# Minibinder recognition of a plasmid stability protein

The target was a plasmid stability protein from a mine drainage metagenome, possibly a single domain of it.

Target sequence: MYVSVLAIAELYRGIELLPASRRRSELEAKLAEFIDRFGERILPFGVHDAARWGRLDAQSSSNGRTLPMTDGMLAAVALERHLSIVTRNTRDFDGSGASILNPWS

Starting binder: DDDDDDAEVVFLGEGLSSGFTVYFALLMLKALFEGQYELASELVKEFKKHEDDDDPDKMYDKFEKAVKKLLEKNKQ

This is the structural model for those sequences.
Amino acid sequence: MYVSVLAIAELYRGIELLPASRRRSELEAKLAEFIDRFGERILPFGVHDAARWGRLDAQSSSNGRTLPMTDGMLAAVALERHLSIVTRNTRDFDGSGASILNPWS
Amino acid sequence: DDDDDDAEVVFLGEGLSSGFTVYFALLMLKALFEGQYELASELVKEFKKHEDDDDPDKMYDKFEKAVKKLLEKNKQ
Repeated sequence: MYVSVLAIAELYRGIELLPASRRRSELEAKLAEFIDRFGERILPFGVHDAARWGRLDAQSSSNGRTLPMTDGMLAAVALERHLSIVTRNTRDFDGSGASILNPWS
Repeated sequence: DDDDDDAEVVFLGEGLSSGFTVYFALLMLKALFEGQYELASELVKEFKKHEDDDDPDKMYDKFEKAVKKLLEKNKQ
């Protein structure tokens, strides 16, 4: 089981949008603990992932499908590493070529 | 190393813009990375019960209370 650095970025952004509070501090601590415990399983977004994303996004646009940038970049990471994407929103990845799992369906 | 159990990347979706969604995402990541897949399934069910509420502070409180009950149940 892996998580993309892009998902980590979204978590940091979500926390930064919260007003200062005990609740925000608790979420900051939970994220820090997760990174400390599982950091080796956080996948980077590198140059090869960037190249894959460029190809994927251009193809999707040519087919009249618009992927949010984050979704397309995640699909690129998954494709480069031959990983399946675990998500609740399987339709967001239709046509990406990535293998999709929704264990909550 | 090709392990089917480790062959997935988790994406918890867009819209991590509230304490409620961030809290859910962190709980899901921990449960999934610890192999607690039944707990992860229960967390999704609880999240869905509250995602349609109009009051973000009440959504967080209700969800947090429900999660605490789930964690107590899951210790068995």

All structures and binding effects described here were computed, not measured.

## The helical face and the strand

F24I+A40G+V44I was tried, and binding dropped, per the model, against the starting design, the initial reference. Binder Phe24 had rested against target Arg88, whereas isoleucine found no stable partner. In the second helix, Gly40 still grazed target Trp104 and Ile44 kept valine's contact with it. Losing a ring against arginine's flat guanidinium group may have mattered, though the mutations were not separated.

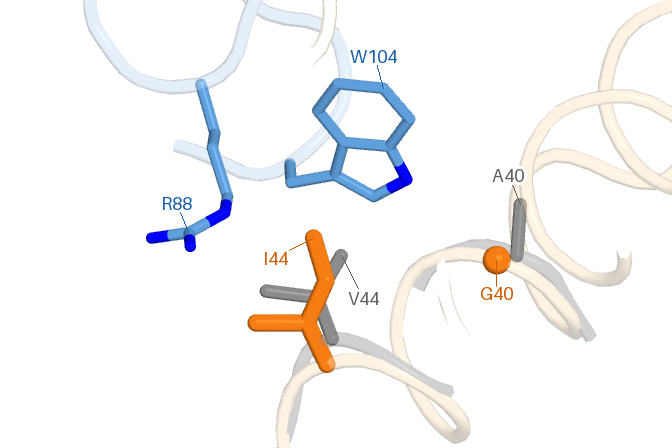
V44I and A40G near target Arg88 and Trp104, with old side chains gray, new ones orange and target residues blue. Only one of the repeated predictions is pictured each time, with dashes for its possible hydrogen bonds; the discussion ignores those that don't recur across predictions.

Introducing L26R+E34I+V44T gave a large decline in predicted binding. The binder adopted a different pose: Leu26 had nestled among target Leu11, Leu27, Lys30 and Leu31, but Arg26 lay against Pro103 and Trp104. Ile34 lost the salt bridge to target Arg37, and Thr44 left target Trp104. A charged side chain was plausibly ill suited to the leucine-rich patch.

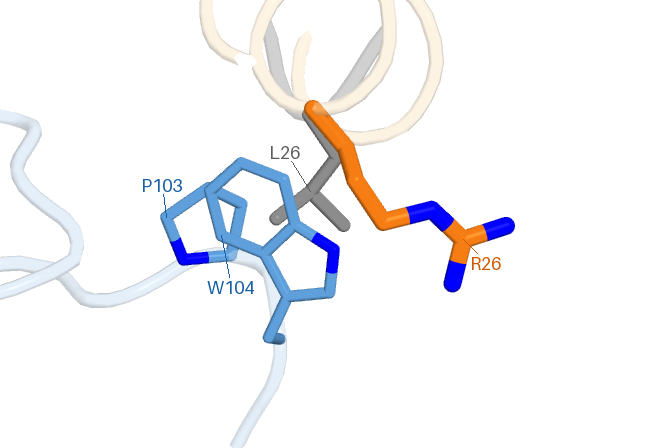
L26R with target Pro103 and Trp104, the old binder superposed on the new pose.

The V10T+F47W mutant, modelled with the target, seemed no different as a binder and was not kept. Its strand nevertheless slipped in register. Binder Val10 had paired with target Tyr2 and touched Met1, while Thr10 made a backbone hydrogen bond to Val86 and met Leu74 and Phe93. Binder Trp47 only brushed target Arg88, which phenylalanine had contacted fully.

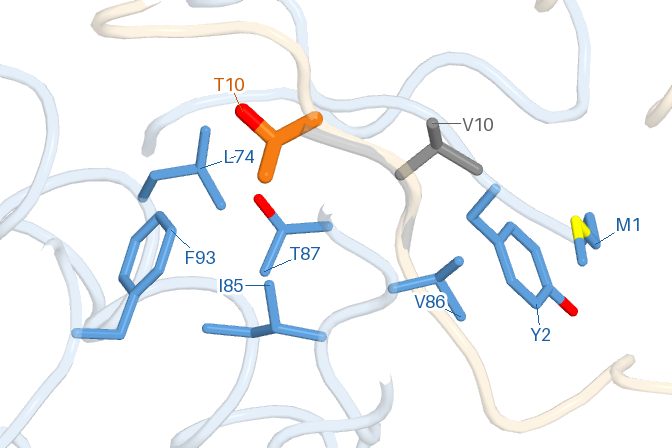
V10T among target Met1, Tyr2, Leu74, Val86 and Phe93.

For F24M+F33I, the takeaway was that predicted binding deteriorated. Binder Met24, like isoleucine before it, lost target Arg88. Phe33, in the first helix, had spanned target Met1, Tyr2, Val3, Phe34, Phe38 and Arg41, but the smaller Ile33 reached only the last three. Either missing ring could have been responsible.

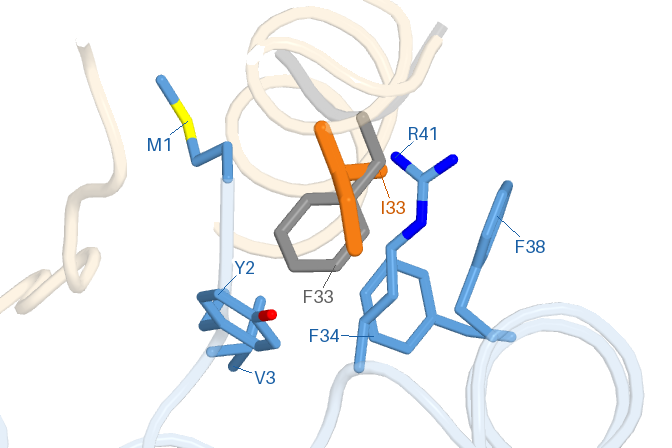
F33I beside target Met1, Tyr2, Val3, Phe34, Phe38 and Arg41.

When E8I+V10S was tried, modelled binding rose, and this mutant became the reference. The strand slipped again. Binder Glu8 had paired with target Tyr2 and touched Val86 and Leu101. Ile8 instead made backbone hydrogen bonds to target Ser84 and Val86 and settled among Tyr2, Val3, Ser4, Leu83 and Ile85, roughly where binder Val9 had been. Ser10 paired with target Val86 beside Leu74 and Phe93. Since V10T+F47W had shifted the strand without benefit, the gain perhaps came from combining that register with a branched hydrophobic residue in the pocket.

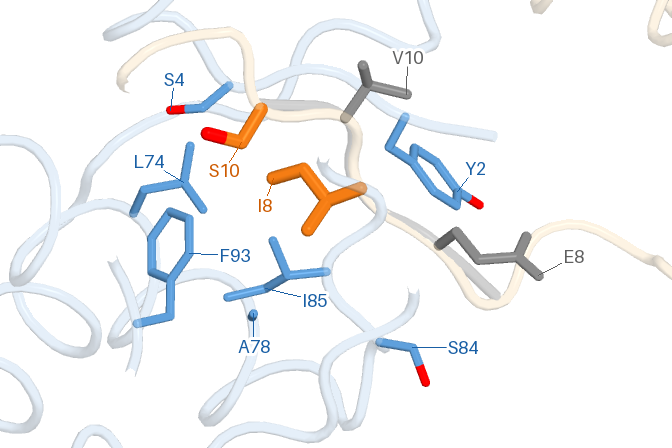
E8I and V10S with target Tyr2, Ser4, Leu74, Ser84, Ile85 and Phe93.

## The charged rim and the loops

Introducing K30E+V44S brought a decline in computed binding. Binder Lys30 had sat near the like charge of target Arg37, and Glu30 formed salt bridges with both that arginine and the target's own Lys30. However, Ser44 kept only target Trp104 of valine's two partners, losing Arg88, and binder Glu51 lost its bridge to Arg88 too. Those losses may have outweighed the new, probably exposed, ion pairs.

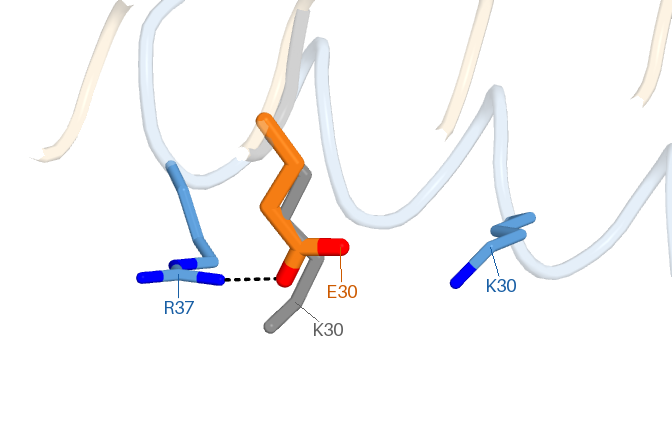
Binder K30E facing target Lys30 and Arg37.

In its modelled complex, L16F+L27V appeared to bind no differently, so the reference stayed. Binder Phe16 met target Glu10 and Leu11 just as leucine had, and Val27 gave up only a marginal contact with target Lys30. The larger loop residue found no additional partner.

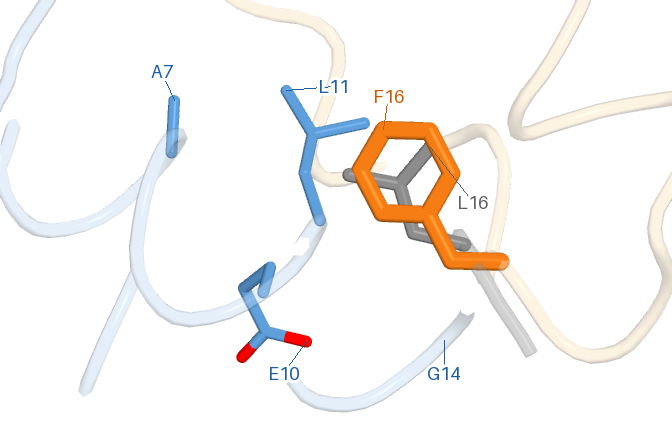
L16F near target Ala7, Glu10, Leu11 and Gly14.

The verdict on A7M+L16T+G19I was that predicted binding held steady, and it was set aside. Binder Met7 retained alanine's backbone pairing with target Tyr2 and added Met1, Val86 and Leu101. Thr16 kept leucine's partners, suggesting a tolerant site, while Ile19 lay against target Leu18, Arg23 and Leu27, a surface glycine had scarcely reached. Why the added contacts brought nothing was unclear.

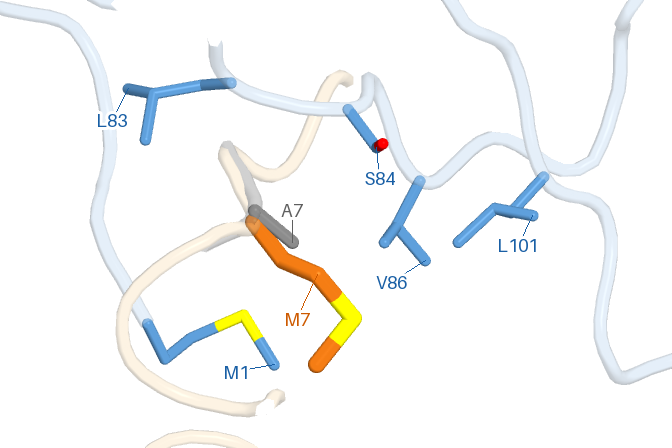
A7M with target Met1, Val86 and Leu101.

With F47P+E51Q, binding fell sharply, per the model. Both binder residues had held target Arg88, Phe47 with its ring and Glu51 with a salt bridge, and neither replacement maintained contact. Proline, lacking a backbone NH, may also have disturbed the second helix.

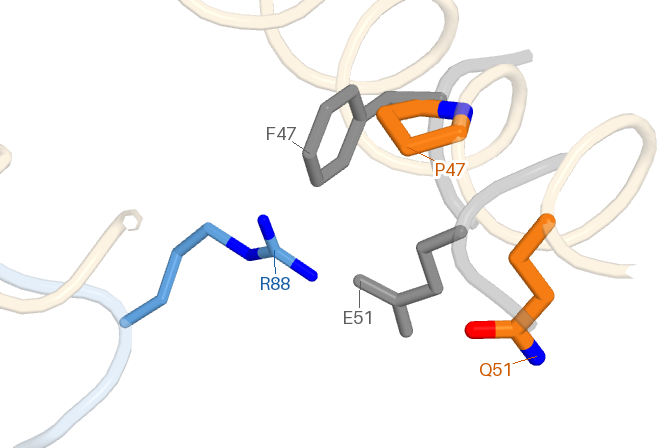
F47P and E51Q beside target Arg88.

Introducing E34D+E64D produced no real shift in predicted binding, and neither mutation was retained. Binder Asp34, though shorter, still bridged to target Arg37. In the third helix, Asp64 lost a salt bridge to target Arg23 but also escaped the like charge of target Glu26, changes that perhaps cancelled.

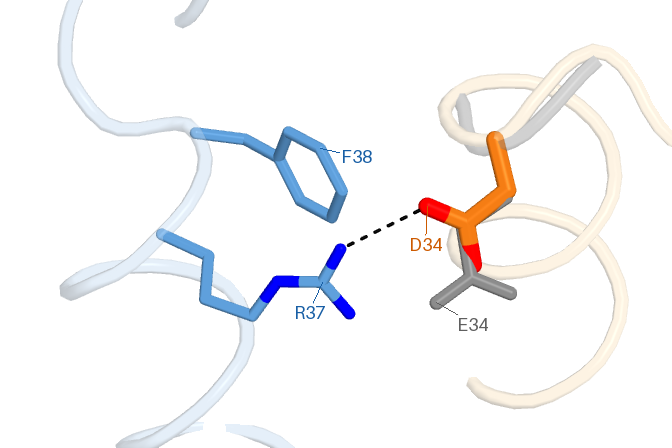
E34D near target Arg37 and Phe38.

## The binder's N-terminus and third helix

The D4Y+D6N+Y23L mutant, modelled in complex, was seemingly a stronger binder and became the reference. Binder Asp4 had only skimmed target Met1, whereas Tyr4 made a backbone hydrogen bond to it and covered Met1, Val86 and Pro103. Asn6 preserved the backbone bond to target Ser84, and Leu23 kept tyrosine's contacts with target Leu27 and Lys30. Elsewhere, binder Asp57 replaced Glu64 in bridging to target Arg23. An aromatic ring on a nonpolar patch was a plausible source of the gain, but Tyr4 was never tested alone.

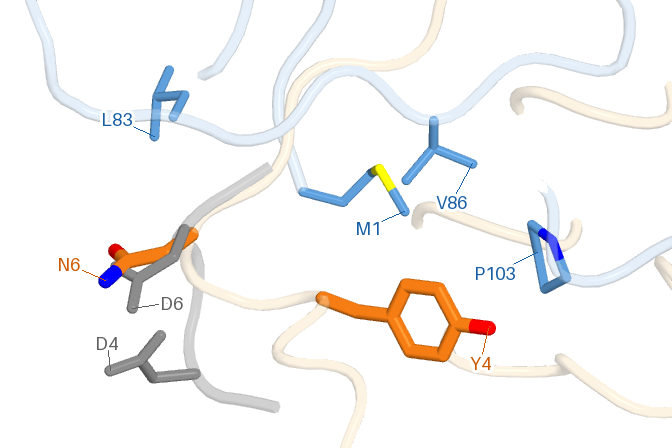
D4Y and D6N with target Met1, Leu83, Val86 and Pro103, the old binder superposed on the new pose.

For G13S+Y60F+D61T, the upshot was that computed binding held level, leaving the reference in place. Binder Ser13 gained a hydrogen bond to target Asn89 as neighbouring Glu14 lost one. Phe60 met target Arg23 and Leu27 as tyrosine had, and Thr61 traded a salt bridge with Arg23 for a hydrogen bond. These looked like nearly even exchanges.

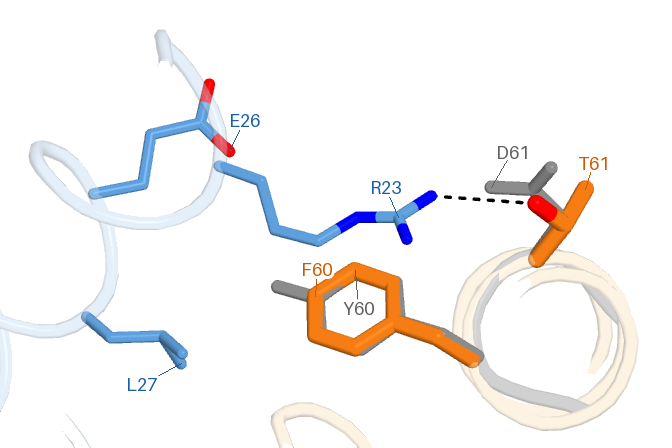
Y60F and D61T near target Arg23, Glu26 and Leu27.

F33L+D57Y was tried, and modelled binding dropped. Binder Leu33 retained most of phenylalanine's partners but no longer reached target Tyr2 and Val3. Tyr57 leaned on target Arg23 without aspartate's salt bridge. The incompletely filled site echoed F33I, although the lost charge could also have contributed.

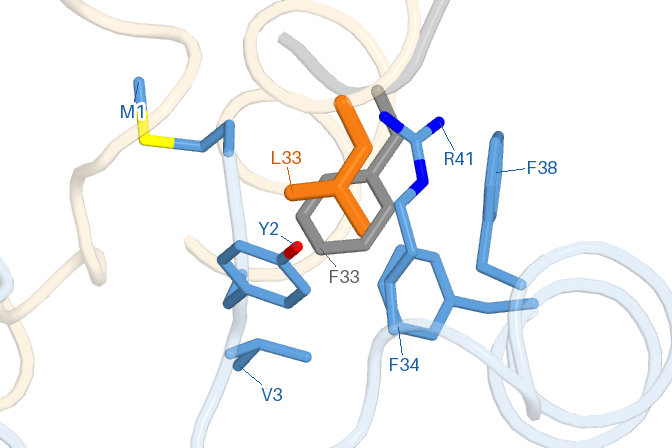
F33L among target Met1, Tyr2, Val3, Phe34, Phe38 and Arg41.

## The hydrophobic pockets and their edges

Introducing V22I+K30E left predicted binding about the same, and the reference stood. Binder Ile22 touched target Gly14, Ile15 and Leu27, as valine had. Glu30 bridged to target Arg37 but approached the like charge of target Glu33. Glutamate thus seemed tolerable here, hinting that V44S had been the costlier half of K30E+V44S.

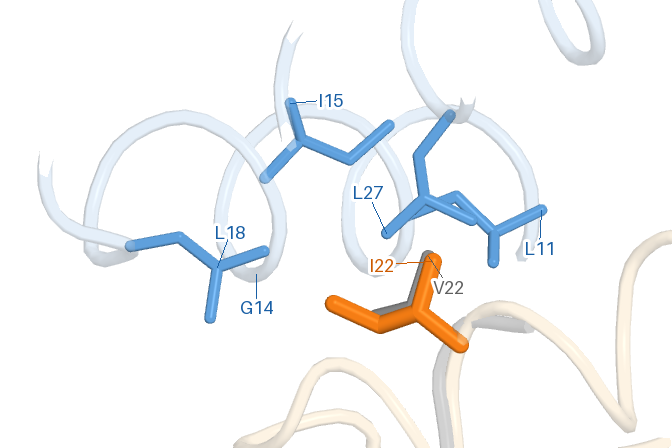
V22I with target Gly14, Ile15 and Leu27.

Modelled with the target, I8Y+G13N+F47W appeared a far weaker binder. No reliable binding arrangement emerged, so new contacts could not be read. Binder Ile8 had filled the pocket lined by target Val3, Leu74, Leu83 and Ile85, Gly13 had lain close to Asn89 and Asp92, and Phe47 had met Arg88. As F47W had appeared in a neutral mutant, an oversized Tyr8 was a likelier cause, though replacing the loop glycine could not be excluded.

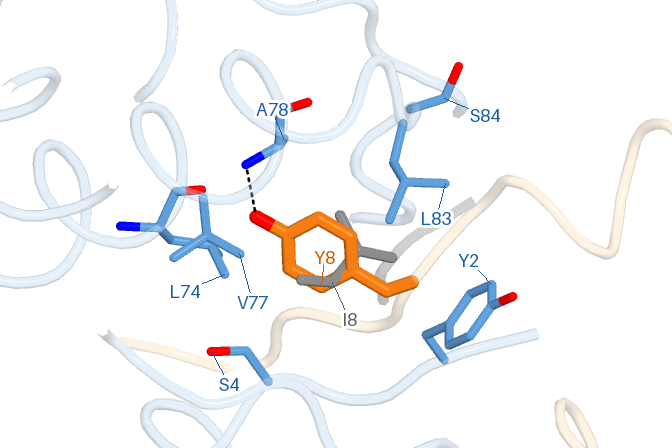
I8Y with target Tyr2, Ser4, Leu74, Val77, Ala78 and Leu83.

The takeaway for G19L+Y37F was that predicted binding worsened. Binder Leu19 reached target Leu18 and Arg23, Phe37 brushed target Met1 where tyrosine had no lasting contact, and binder Tyr60 lost target Leu27. Isoleucine had been accommodated at position 19, so bulk alone was an unlikely reason, and the contacts offered no clear explanation.

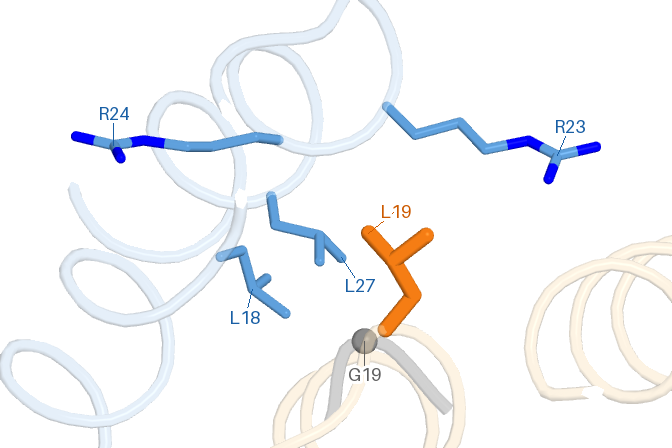
G19L near target Leu18, Arg23, Arg24 and Leu27.

When S10Y+L29A+V44F was tried, binding dropped, per the model. Binder Tyr10 kept serine's contacts and added target Leu74, Thr87 and a hydrogen bond to Asp71, but binder Leu12 lost target Thr70 and Leu74. Ala29 retained target Phe34 while losing Val3, and Phe44 kept valine's partners. The tyrosine may have merely displaced its neighbour while alanine left a gap.

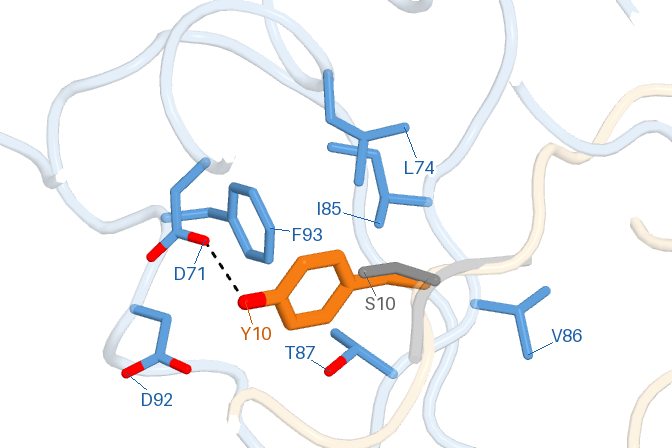
S10Y among target Asp71, Leu74, Val86, Thr87 and Phe93.

Introducing L32V+F33Y caused a steep decline in computed binding. Binder Val32 still met target Met1 and Trp104, and Tyr33 kept all of phenylalanine's partners while adding hydrogen bonds to the target backbone at Met1 and Val3. The contacts did not explain the loss. The cost of burying a hydroxyl, or a looser fit of valine, were possibilities.

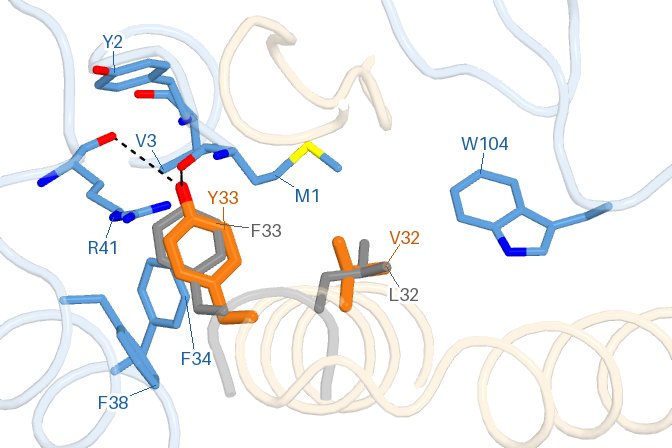
F33Y and L32V with target Met1, Val3, Phe34, Phe38, Arg41 and Trp104.

The A7V+D57F mutant looked weaker in its modelled complex. Binder Val7 kept its pairing with target Tyr2 and added Met1, Ser84 and Val86, but binder Tyr4 lost target Pro103. Phe57, like tyrosine earlier, touched target Arg23 without a salt bridge, a shared loss that suggested aspartate was useful there.

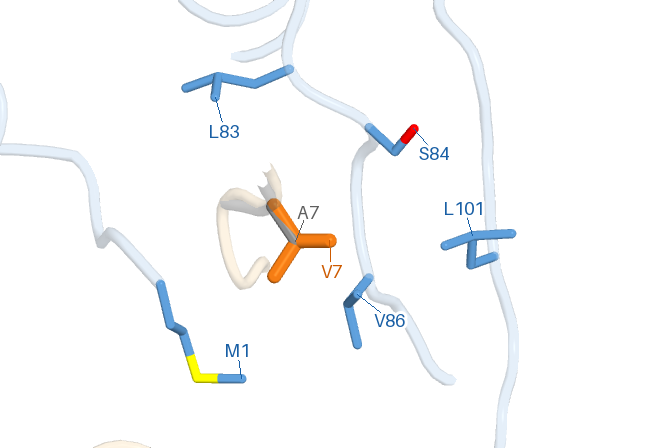
A7V near target Met1, Ser84 and Val86.

## The preferred binding surface

The best design carried D4Y+D6N+E8I+V10S+Y23L. It was predicted to bind far better than the starting design, with a confidently modelled interface.

Final binder: DDDYDNAIVSFLGEGLSSGFTVLFALLMLKALFEGQYELASELVKEFKKHEDDDDPDKMYDKFEKAVKKLLEKNKQ

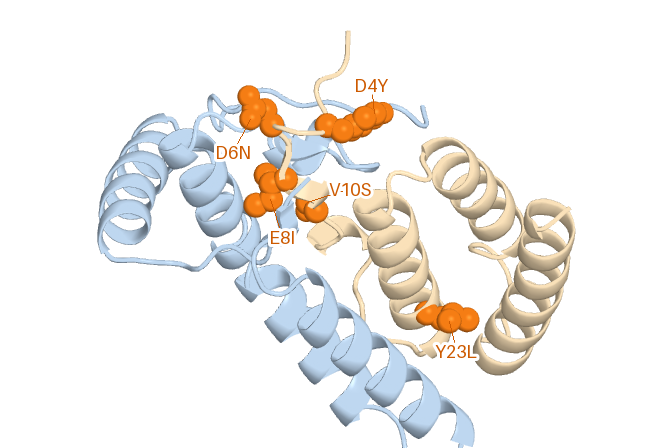
The final complex, target pale blue and binder pale orange, with side chains that differ from the start as orange spheres.

The predictions favored a binder strand paired with target Tyr2 on one side and Ser84 and Val86 on the other. The best version placed a branched hydrophobic residue, Ile8, in the pocket, a small residue at position 10, and an aromatic Tyr4 over target Met1, Val86 and Pro103.

On the helical face, they favored keeping the nonpolar binder residues Leu26, Leu29, Leu32 and especially Phe33, whose every replacement appeared in a mutant predicted to be weaker. Target Arg88 was best served by binder Phe24, Phe47 and Glu51, with Val44 also reaching Trp104, and target Arg23 by an acidic residue at binder position 57. Binder positions 16, 22, 34, 60, 61 and 64 appeared more forgiving.

The predictions argued against charge at binder position 26, tyrosine at 8 or 33, and stripping Arg88 of its partners, although each lesson came from combined mutations. Extra contacts or salt bridges at the rim did not reliably improve predicted binding.